Client: What surface does this antibody Fv cover on its target, a CheY-like chemotaxis protein from Stella?

Target: MNGGDGQGLRVLLLEDEALVAMLMEDMLTDLGCVPVGPFAELAEAQAFVRANPQGMDAAIIDINVAGYPSYPLAQMLKETNVPFAFSTGYDVSGIEPEWRQYPWLRKPFMMPDLEQVLATLRSSVPA

Starting design: VH: QVQLQQSGPEDVKPGASVKISCKASGYSITDSYFFWNWVKQSPGKGLEWLAHITTFGSTNYNPSLKSRATLTVDKSSSTVYLELRSLTSEDSSVYYCARSTYIGFTFVMDYWGQGTTVTVSS VL: DIVMTQTPSSLPVSLGDQASISCRSSQSLLLTNGNNYLEWYLQKPGQSPKLLIYKASNRFSGVPDRFSGSGSGTDFTLKISRVEAEDLGIYYCFQNYRYPFTFGAGTKLELK

Computed backbone of the complex, before any changes:
Amino acid sequence: MNGGDGQGLRVLLLEDEALVAMLMEDMLTDLGCVPVGPFAELAEAQAFVRANPQGMDAAIIDINVAGYPSYPLAQMLKETNVPFAFSTGYDVSGIEPEWRQYPWLRKPFMMPDLEQVLATLRSSVPA
Amino acid sequence: QVQLQQSGPEDVKPGASVKISCKASGYSITDSYFFWNWVKQSPGKGLEWLAHITTFGSTNYNPSLKSRATLTVDKSSSTVYLELRSLTSEDSSVYYCARSTYIGFTFVMDYWGQGTTVTVSS
Amino acid sequence: DIVMTQTPSSLPVSLGDQASISCRSSQSLLLTNGNNYLEWYLQKPGQSPKLLIYKASNRFSGVPDRFSGSGSGTDFTLKISRVEAEDLGIYYCFQNYRYPFTFGAGTKLELK
Repeated sequence: MNGGDGQGLRVLLLEDEALVAMLMEDMLTDLGCVPVGPFAELAEAQAFVRANPQGMDAAIIDINVAGYPSYPLAQMLKETNVPFAFSTGYDVSGIEPEWRQYPWLRKPFMMPDLEQVLATLRSSVPA
Repeated sequence: QVQLQQSGPEDVKPGASVKISCKASGYSITDSYFFWNWVKQSPGKGLEWLAHITTFGSTNYNPSLKSRATLTVDKSSSTVYLELRSLTSEDSSVYYCARSTYIGFTFVMDYWGQGTTVTVSS
Repeated sequence: DIVMTQTPSSLPVSLGDQASISCRSSQSLLLTNGNNYLEWYLQKPGQSPKLLIYKASNRFSGVPDRFSGSGSGTDFTLKISRVEAEDLGIYYCFQNYRYPFTFGAGTKLELK
């Protein structure tokens, strides 16, 4: 994945819990990434991706945002070849089977857990 | 002042369950990203991290618990619970709760409860 | 699981001595941000553990400057420059790099 500058991976965040979103922004910044968003609502994130298809290098998206599954955004990211991971408070069984091959970050997580997911996303080359 | 107050000692038989409480006071649990840990100390032995839970109920468990433990949080009372099931004599220990706070891109256990002694005897 | 090996298991000292406690992890605790996810705790007799050091070398608030932590990757050291009576107890190293988090077996700092 070739980022737009040599200083950091632009990572779109979809997360409806404000404290979690703030924590993720802080952690991403410390790991040398550039947070995009965070978006608290699925429709906002979708609108951003439609208007800015080149505006992110990767994404971390909560699997449920405000009671709605985030799979429509995941589908948009897949179609535009943006690597992504789900974040979830549940085990993998909370992810529908067709989406279980994608990376995921279990909440709660520590800085090394986030770095491991980011390393996976950096190594992913869209087809 | 920050305090974590744990429930009193438990004296139980093998196969029973216990539910230990840890009540937080002196701060708002919703103002910052915290989570609460449980740490076991066996007699004459060291410390073992068991699990932690966020205010919003997300958990991570040490596999050594073999799915015998459940953490829950009651936000209205600022109380975290550890339920241990199918107890054996190996579970006889002191159980600590400890708050994790975010500092310098890590989480540290900055305040600890007084400990709860669980004794499992036949 | 990351295994944390502390040495020695017991460290007899006289008050005013320098004390040095070693902790070795079975895997590196160093992240790409330059931080080591290693902490030191002291448990005094009859008390709960208390945090001394985080990120290998950062003293927690209120911890006297006679305590210092050093090391990186897999090898870490806690030093006490001049042992005082209030420093006696059991010292534990702890990693929060990978679940499940793990403690070392402890080092008992004791007189004589």

Consultant: It covers a hydrophobic patch around Leu23, Pro108, Met110, Met111 and Pro112, edged by acidic Asp26, Asp30, Asp113 and Glu115 and basic Arg106 and Lys107. Every structure and change in binding here comes from computation, not measurement. Binder residues carry HC or LC for heavy or light chain, numbered sequentially along each; unprefixed residues are the target's. Each mutant builds on the best design so far, the reference.

Client: What happens with HC F105Y and LC Y37R?

Consultant: HC Phe105 rests against Asp26, Asp30 and Met111, and LC Tyr37 against Met111 and Pro112. The mutant ranks far worse, with no reliable pose. Arginine may suit that nonpolar spot poorly, though neither substitution is isolated.

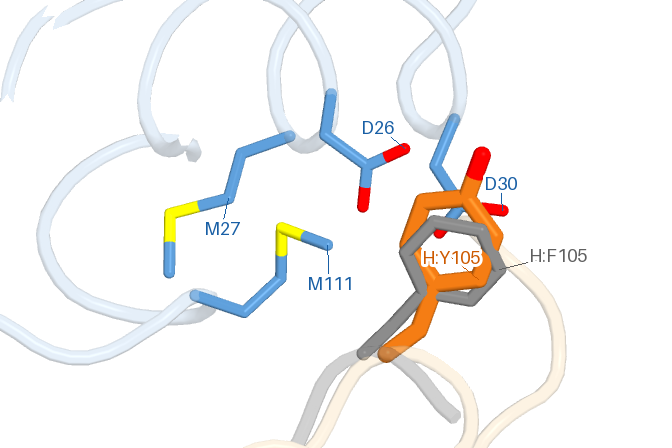
HC F105Y overlaid on the reference pose near Asp26, Asp30 and Met111, with the old side chain gray, the new orange and target residues blue. Only one of the repeated predictions is pictured each time, with dashes for its possible hydrogen bonds; a bond that most other predictions lack is treated as absent in the text.

Client: And HC Y33K with HC Y102N?

Consultant: HC Tyr33 covers Val20 and Leu23, while HC Tyr102 meets Leu23 and hydrogen-bonds to Asp26. This pair ranks far worse. Its placement is uncertain, but losing both rings probably uncovers Leu23.

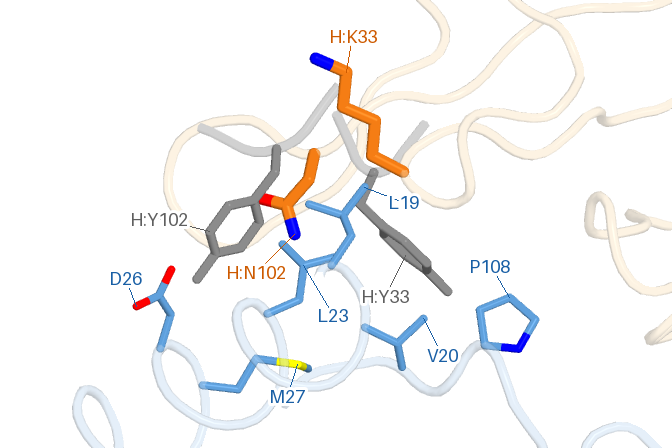
HC Y33K and Y102N near Val20, Leu23 and Asp26.

Client: What about HC S32H, Y33R and F105P with LC R98W?

Consultant: HC Ser32 grazes Leu19, the two rings cover Val20, Leu23, Asp26, Asp30 and Met111, and LC Arg98 hydrogen-bonds to Gln116. The result ranks far worse, without a trustworthy structure. Lost packing or a proline-constrained loop could be responsible.

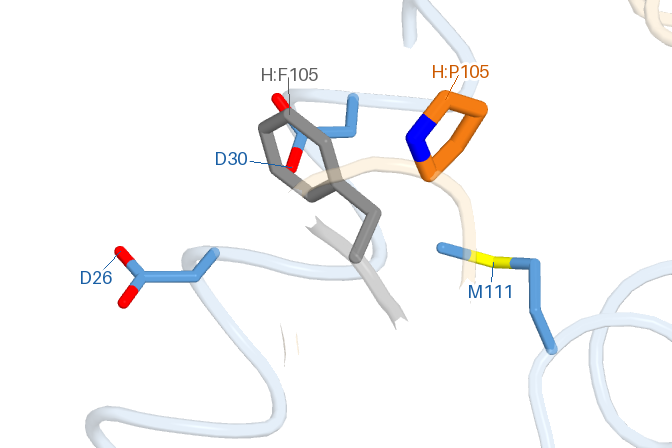
HC F105P near Asp26, Asp30 and Met111.

Client: How about HC Y33F, T54L and Y102Q with LC L31R?

Consultant: The tyrosines share Leu23, HC Thr54 touches Pro108, and LC Leu31 lies against Met111, Pro112 and Glu115. Again the mutant ranks far worse and cannot be placed confidently. Polar replacements for HC Tyr102 and LC Leu31 may sacrifice hydrophobic contact.

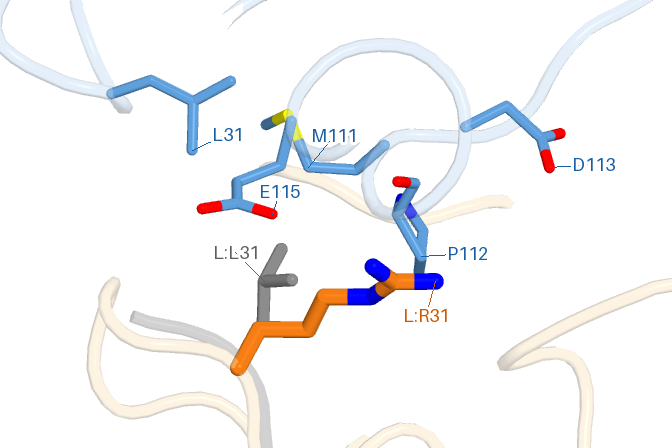
LC L31R overlaid on the reference pose near Met111, Pro112 and Glu115.

Client: And HC S58D with HC N60Q?

Consultant: HC Ser58 sits against Lys107, and HC Asn60 only just reaches Pro108. This mutant ranks better and becomes the reference. HC Asp58 stays on Lys107, while HC Gln60 presses against Pro108 and hydrogen-bonds to its backbone. Elsewhere, LC Arg98 gains a salt bridge to Asp113 and LC Tyr99 meets Met110. Glutamine's extra reach and an acid beside lysine may both help.

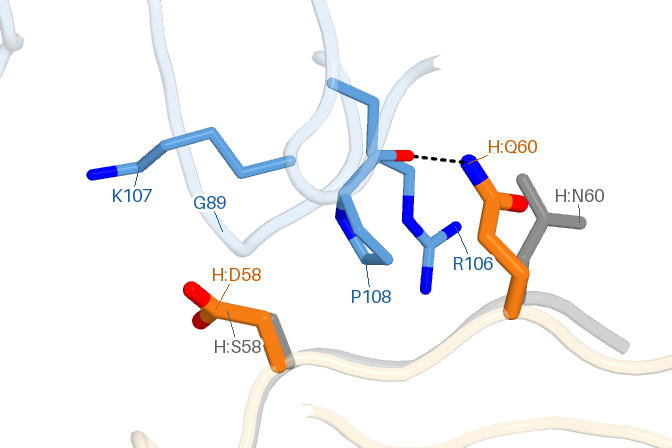
HC S58D and N60Q near Arg106, Lys107 and Pro108.

Client: What do LC Y37Q and Y97R do?

Consultant: Both tyrosines contact Pro112, and LC Tyr37 also Met111. Together the substitutions rank far worse. LC Arg97 keeps Pro112, but LC Gln37 finds no stable partner, and the Asp26 hydrogen bond and Asp113 salt bridge disappear. Aromatic cover here probably helps seat the wider interface.

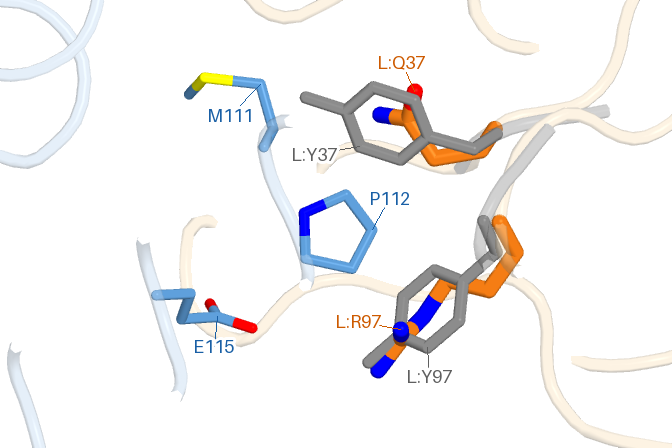
LC Y37Q and Y97R near Met111, Pro112 and Glu115.

Client: What of HC S32P, Y102T and F105S with LC Y97Q?

Consultant: HC Ser32 brushes Leu19, the HC rings span Leu23, Asp26 and Asp30, and LC Tyr97 meets Pro112. This one ranks worse. HC Ser105 hydrogen-bonds to Asp30 and LC Gln97 retains Pro112, but HC Pro32 and HC Thr102 make no lasting contact, and the Asp113 bridge goes. Threonine seems too short to replace tyrosine there.

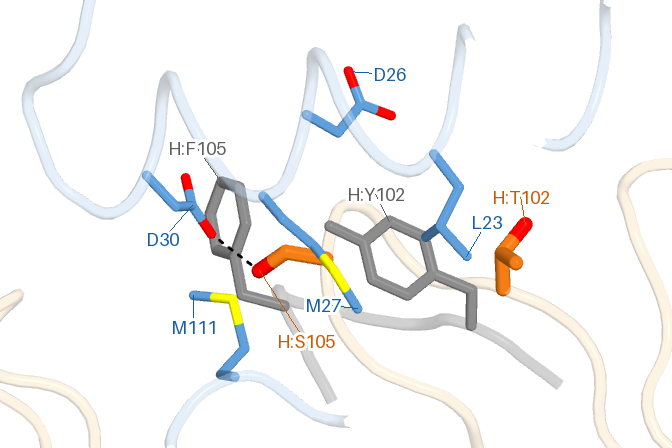
HC F105S and Y102T near Leu23, Asp26 and Asp30.

Client: And HC S32G, F35L and T54D with LC T32S?

Consultant: HC Ser32 skims Leu19, HC Phe35 contacts Pro108 and Met110, HC Thr54 meets Pro108, and LC Thr32 hydrogen-bonds to Glu115. The combination ranks better, so all four enter the reference. LC Ser32 bonds to Glu115 through both side chain and backbone, HC Asp58 reaches Gly89, and HC Tyr102 reaches Met27. HC Gly32 still skims Leu19, HC Leu35 keeps only Pro108, and HC Asp54 hardly touches it. The gains may outweigh the lost packing, but no single substitution can take credit.

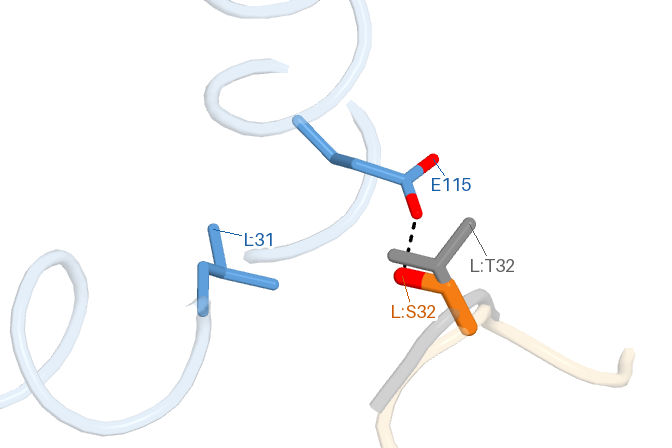
LC T32S near the target's Leu31 and Glu115.

Client: How do HC Q60E and F105G fare?

Consultant: HC Gln60 engages Arg106 and Pro108; HC Phe105 covers Asp26, Asp30 and Met111. They rank about the same, so the reference stands. HC Glu60 forms a salt bridge with Arg106, and HC Gly105 a backbone hydrogen bond with Asp30. These plausibly offset the contacts given up.

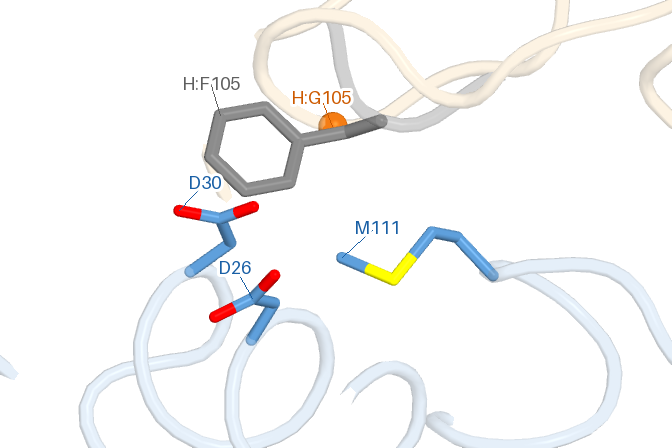
HC F105G near Asp26, Asp30 and Met111.

Client: And HC D58T with LC N96E?

Consultant: HC Asp58 lies against Gly89 and Lys107, and LC Asn96 grazes Met110. The ranking is essentially unchanged, and neither is kept. Threonine holds the same contacts and glutamate only brushes Met110 and Pro112, suggesting that HC position 58 needs no charge.

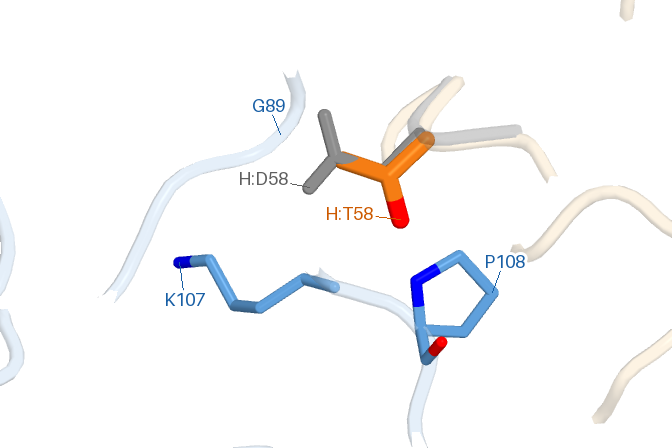
HC D58T near Gly89 and Lys107.

Client: What about HC G32Q, Y33L and F105Y with LC Y97F?

Consultant: HC Gly32 skims Leu19 and HC Tyr33 covers Val20 and Leu23. HC Phe105 meets Asp26, Asp30 and Met111, and LC Tyr97 meets Pro112. This mutant ranks about level and is set aside. Both aromatic swaps preserve their contacts, while HC Gln32 and HC Leu33 touch the target only lightly. Tolerance of HC F105Y here points toward LC Y37R as the first mutant's problem, although the backgrounds differ.

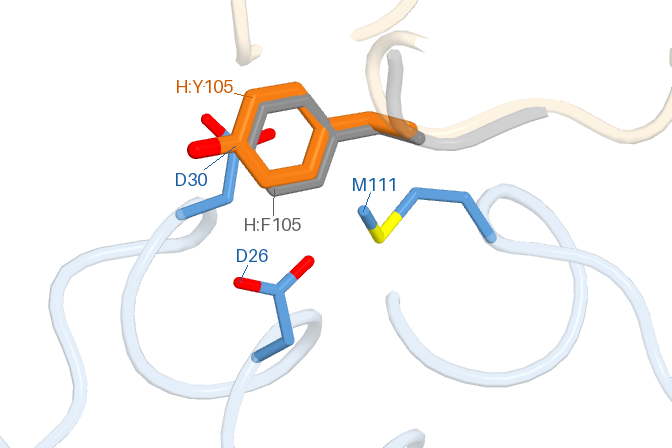
HC F105Y near Asp26, Asp30 and Met111.

Client: And LC N96V with LC Y97F?

Consultant: LC Asn96 scarcely reaches Met110, and LC Tyr97 rests on Pro112. The pair ranks alongside the reference, which stays. Valine remains peripheral and phenylalanine keeps Pro112, so that hydroxyl looks dispensable.

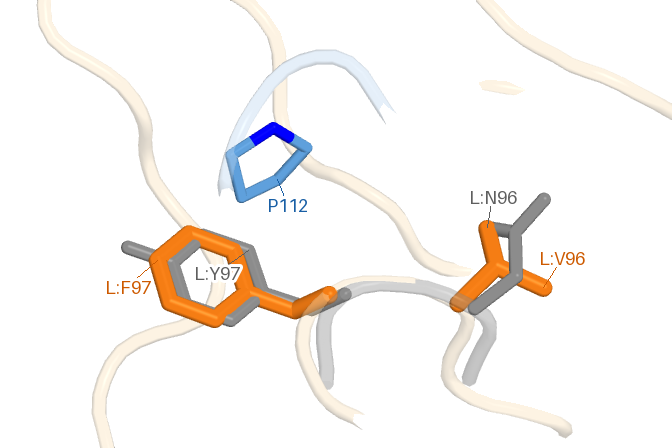
LC N96V and Y97F near Pro112.

Client: What comes of HC L35F and F107L?

Consultant: HC Leu35 touches Pro108, and HC Phe107 spans Leu23 and Met110. There is no real change in rank, and neither carries forward. HC Phe35 regains Met110, while HC Leu107 keeps Met110 but loses Leu23, and HC Tyr102 leaves Asp26. One side chain's growth may compensate for the other's shrinkage.

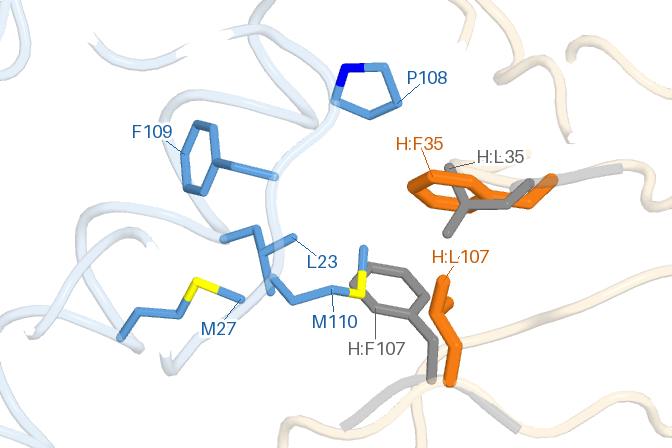
HC L35F and F107L near Leu23, Pro108 and Met110.

Client: How about HC F56R and F105A with LC L31F and Y99F?

Consultant: HC Phe56 covers Glu17, Leu19 and Val20, and HC Phe105 covers Asp26, Asp30 and Met111. LC Leu31 meets Met111, Pro112 and Glu115, while LC Tyr99 touches Met110 and hydrogen-bonds to Pro108's backbone. The mutant ranks worse. HC Arg56 forms salt bridges with Glu15 and Asp16 but sits near positive Lys107. HC Ala105 keeps only Asp30, LC Phe31 trades Met111 for Gln116, and LC Phe99 loses steady contact. Charge repulsion, reduced packing and the missing hydroxyl could each contribute.

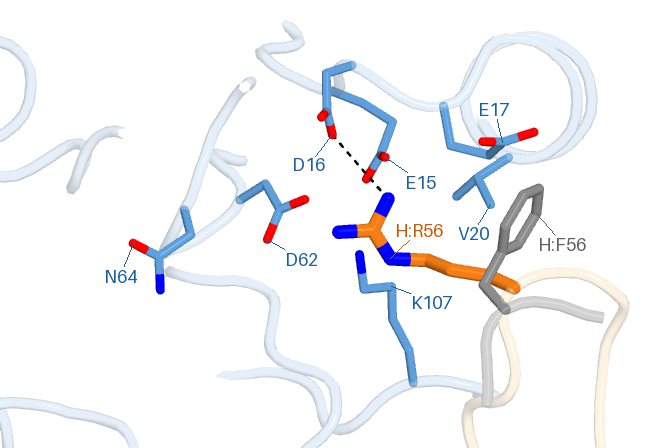
HC F56R near Glu15, Asp16 and Lys107.

Client: And HC D58N, T59A and F105G with LC F101L?

Consultant: HC Asp58 contacts Gly89 and Lys107, and HC Thr59 makes a backbone hydrogen bond to Arg106. HC Phe105 lies over Asp26, Asp30 and Met111, and LC Phe101 over Met110. It ranks about the same, leaving the reference in place. HC Asn58 and HC Ala59 preserve those contacts, the latter presumably because a backbone bond needs no particular side chain. Both ring positions lose most of their packing, perhaps offset by HC Tyr102 reaching Asp30 and Met111.

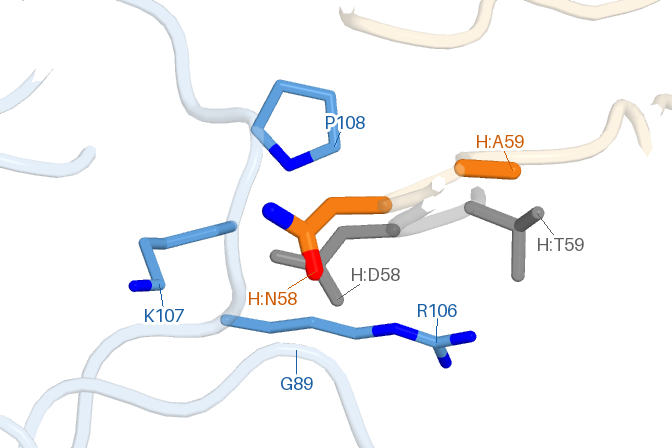
HC D58N and T59A near Gly89, Arg106 and Lys107.

Client: Which design is best overall?

Consultant: The one carrying HC S32G, F35L, T54D, S58D and N60Q with LC T32S. It ranks far better than the start in predicted binding, with a confidently modelled interface.

Its sequence: VH: QVQLQQSGPEDVKPGASVKISCKASGYSITDGYFLWNWVKQSPGKGLEWLAHIDTFGDTQYNPSLKSRATLTVDKSSSTVYLELRSLTSEDSSVYYCARSTYIGFTFVMDYWGQGTTVTVSS VL: DIVMTQTPSSLPVSLGDQASISCRSSQSLLLSNGNNYLEWYLQKPGQSPKLLIYKASNRFSGVPDRFSGSGSGTDFTLKISRVEAEDLGIYYCFQNYRYPFTFGAGTKLELK

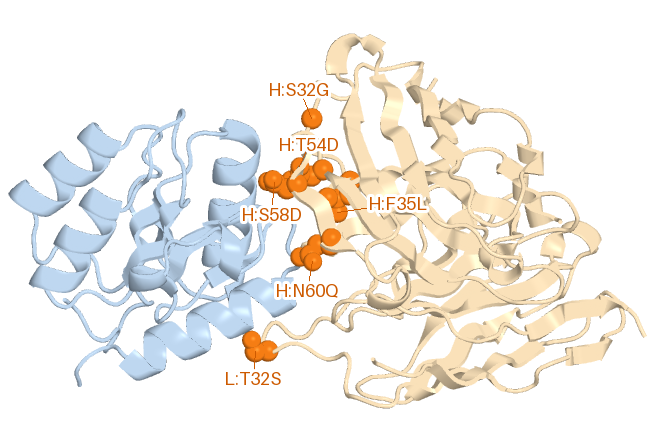
The final complex, with the target pale blue, the binder pale orange and side chains that differ from the start as orange spheres.

Client: So what does this target want from a binder?

Consultant: The predictions favor hydrophobic cover with polar anchors around it. They favor tyrosines at HC 102 over Leu23 and Asp26, LC 37 over Met111 and Pro112, and LC 99 at Pro108's backbone, along with HC Phe56, LC Leu31 and an aromatic ring at LC 97. At the rim, they favor a compact polar residue at HC 58, glutamine or glutamate at HC 60, LC Ser32 beside Glu115, and LC Arg98 beside Asp113. HC 105 can accommodate even glycine in some combinations.

They disfavor trading HC Tyr102 or LC Tyr37 for smaller polar residues, or putting positive charges where the binder covers hydrophobic surface, even with acids nearby. Since every mutant combines substitutions, each of these preferences remains an inference.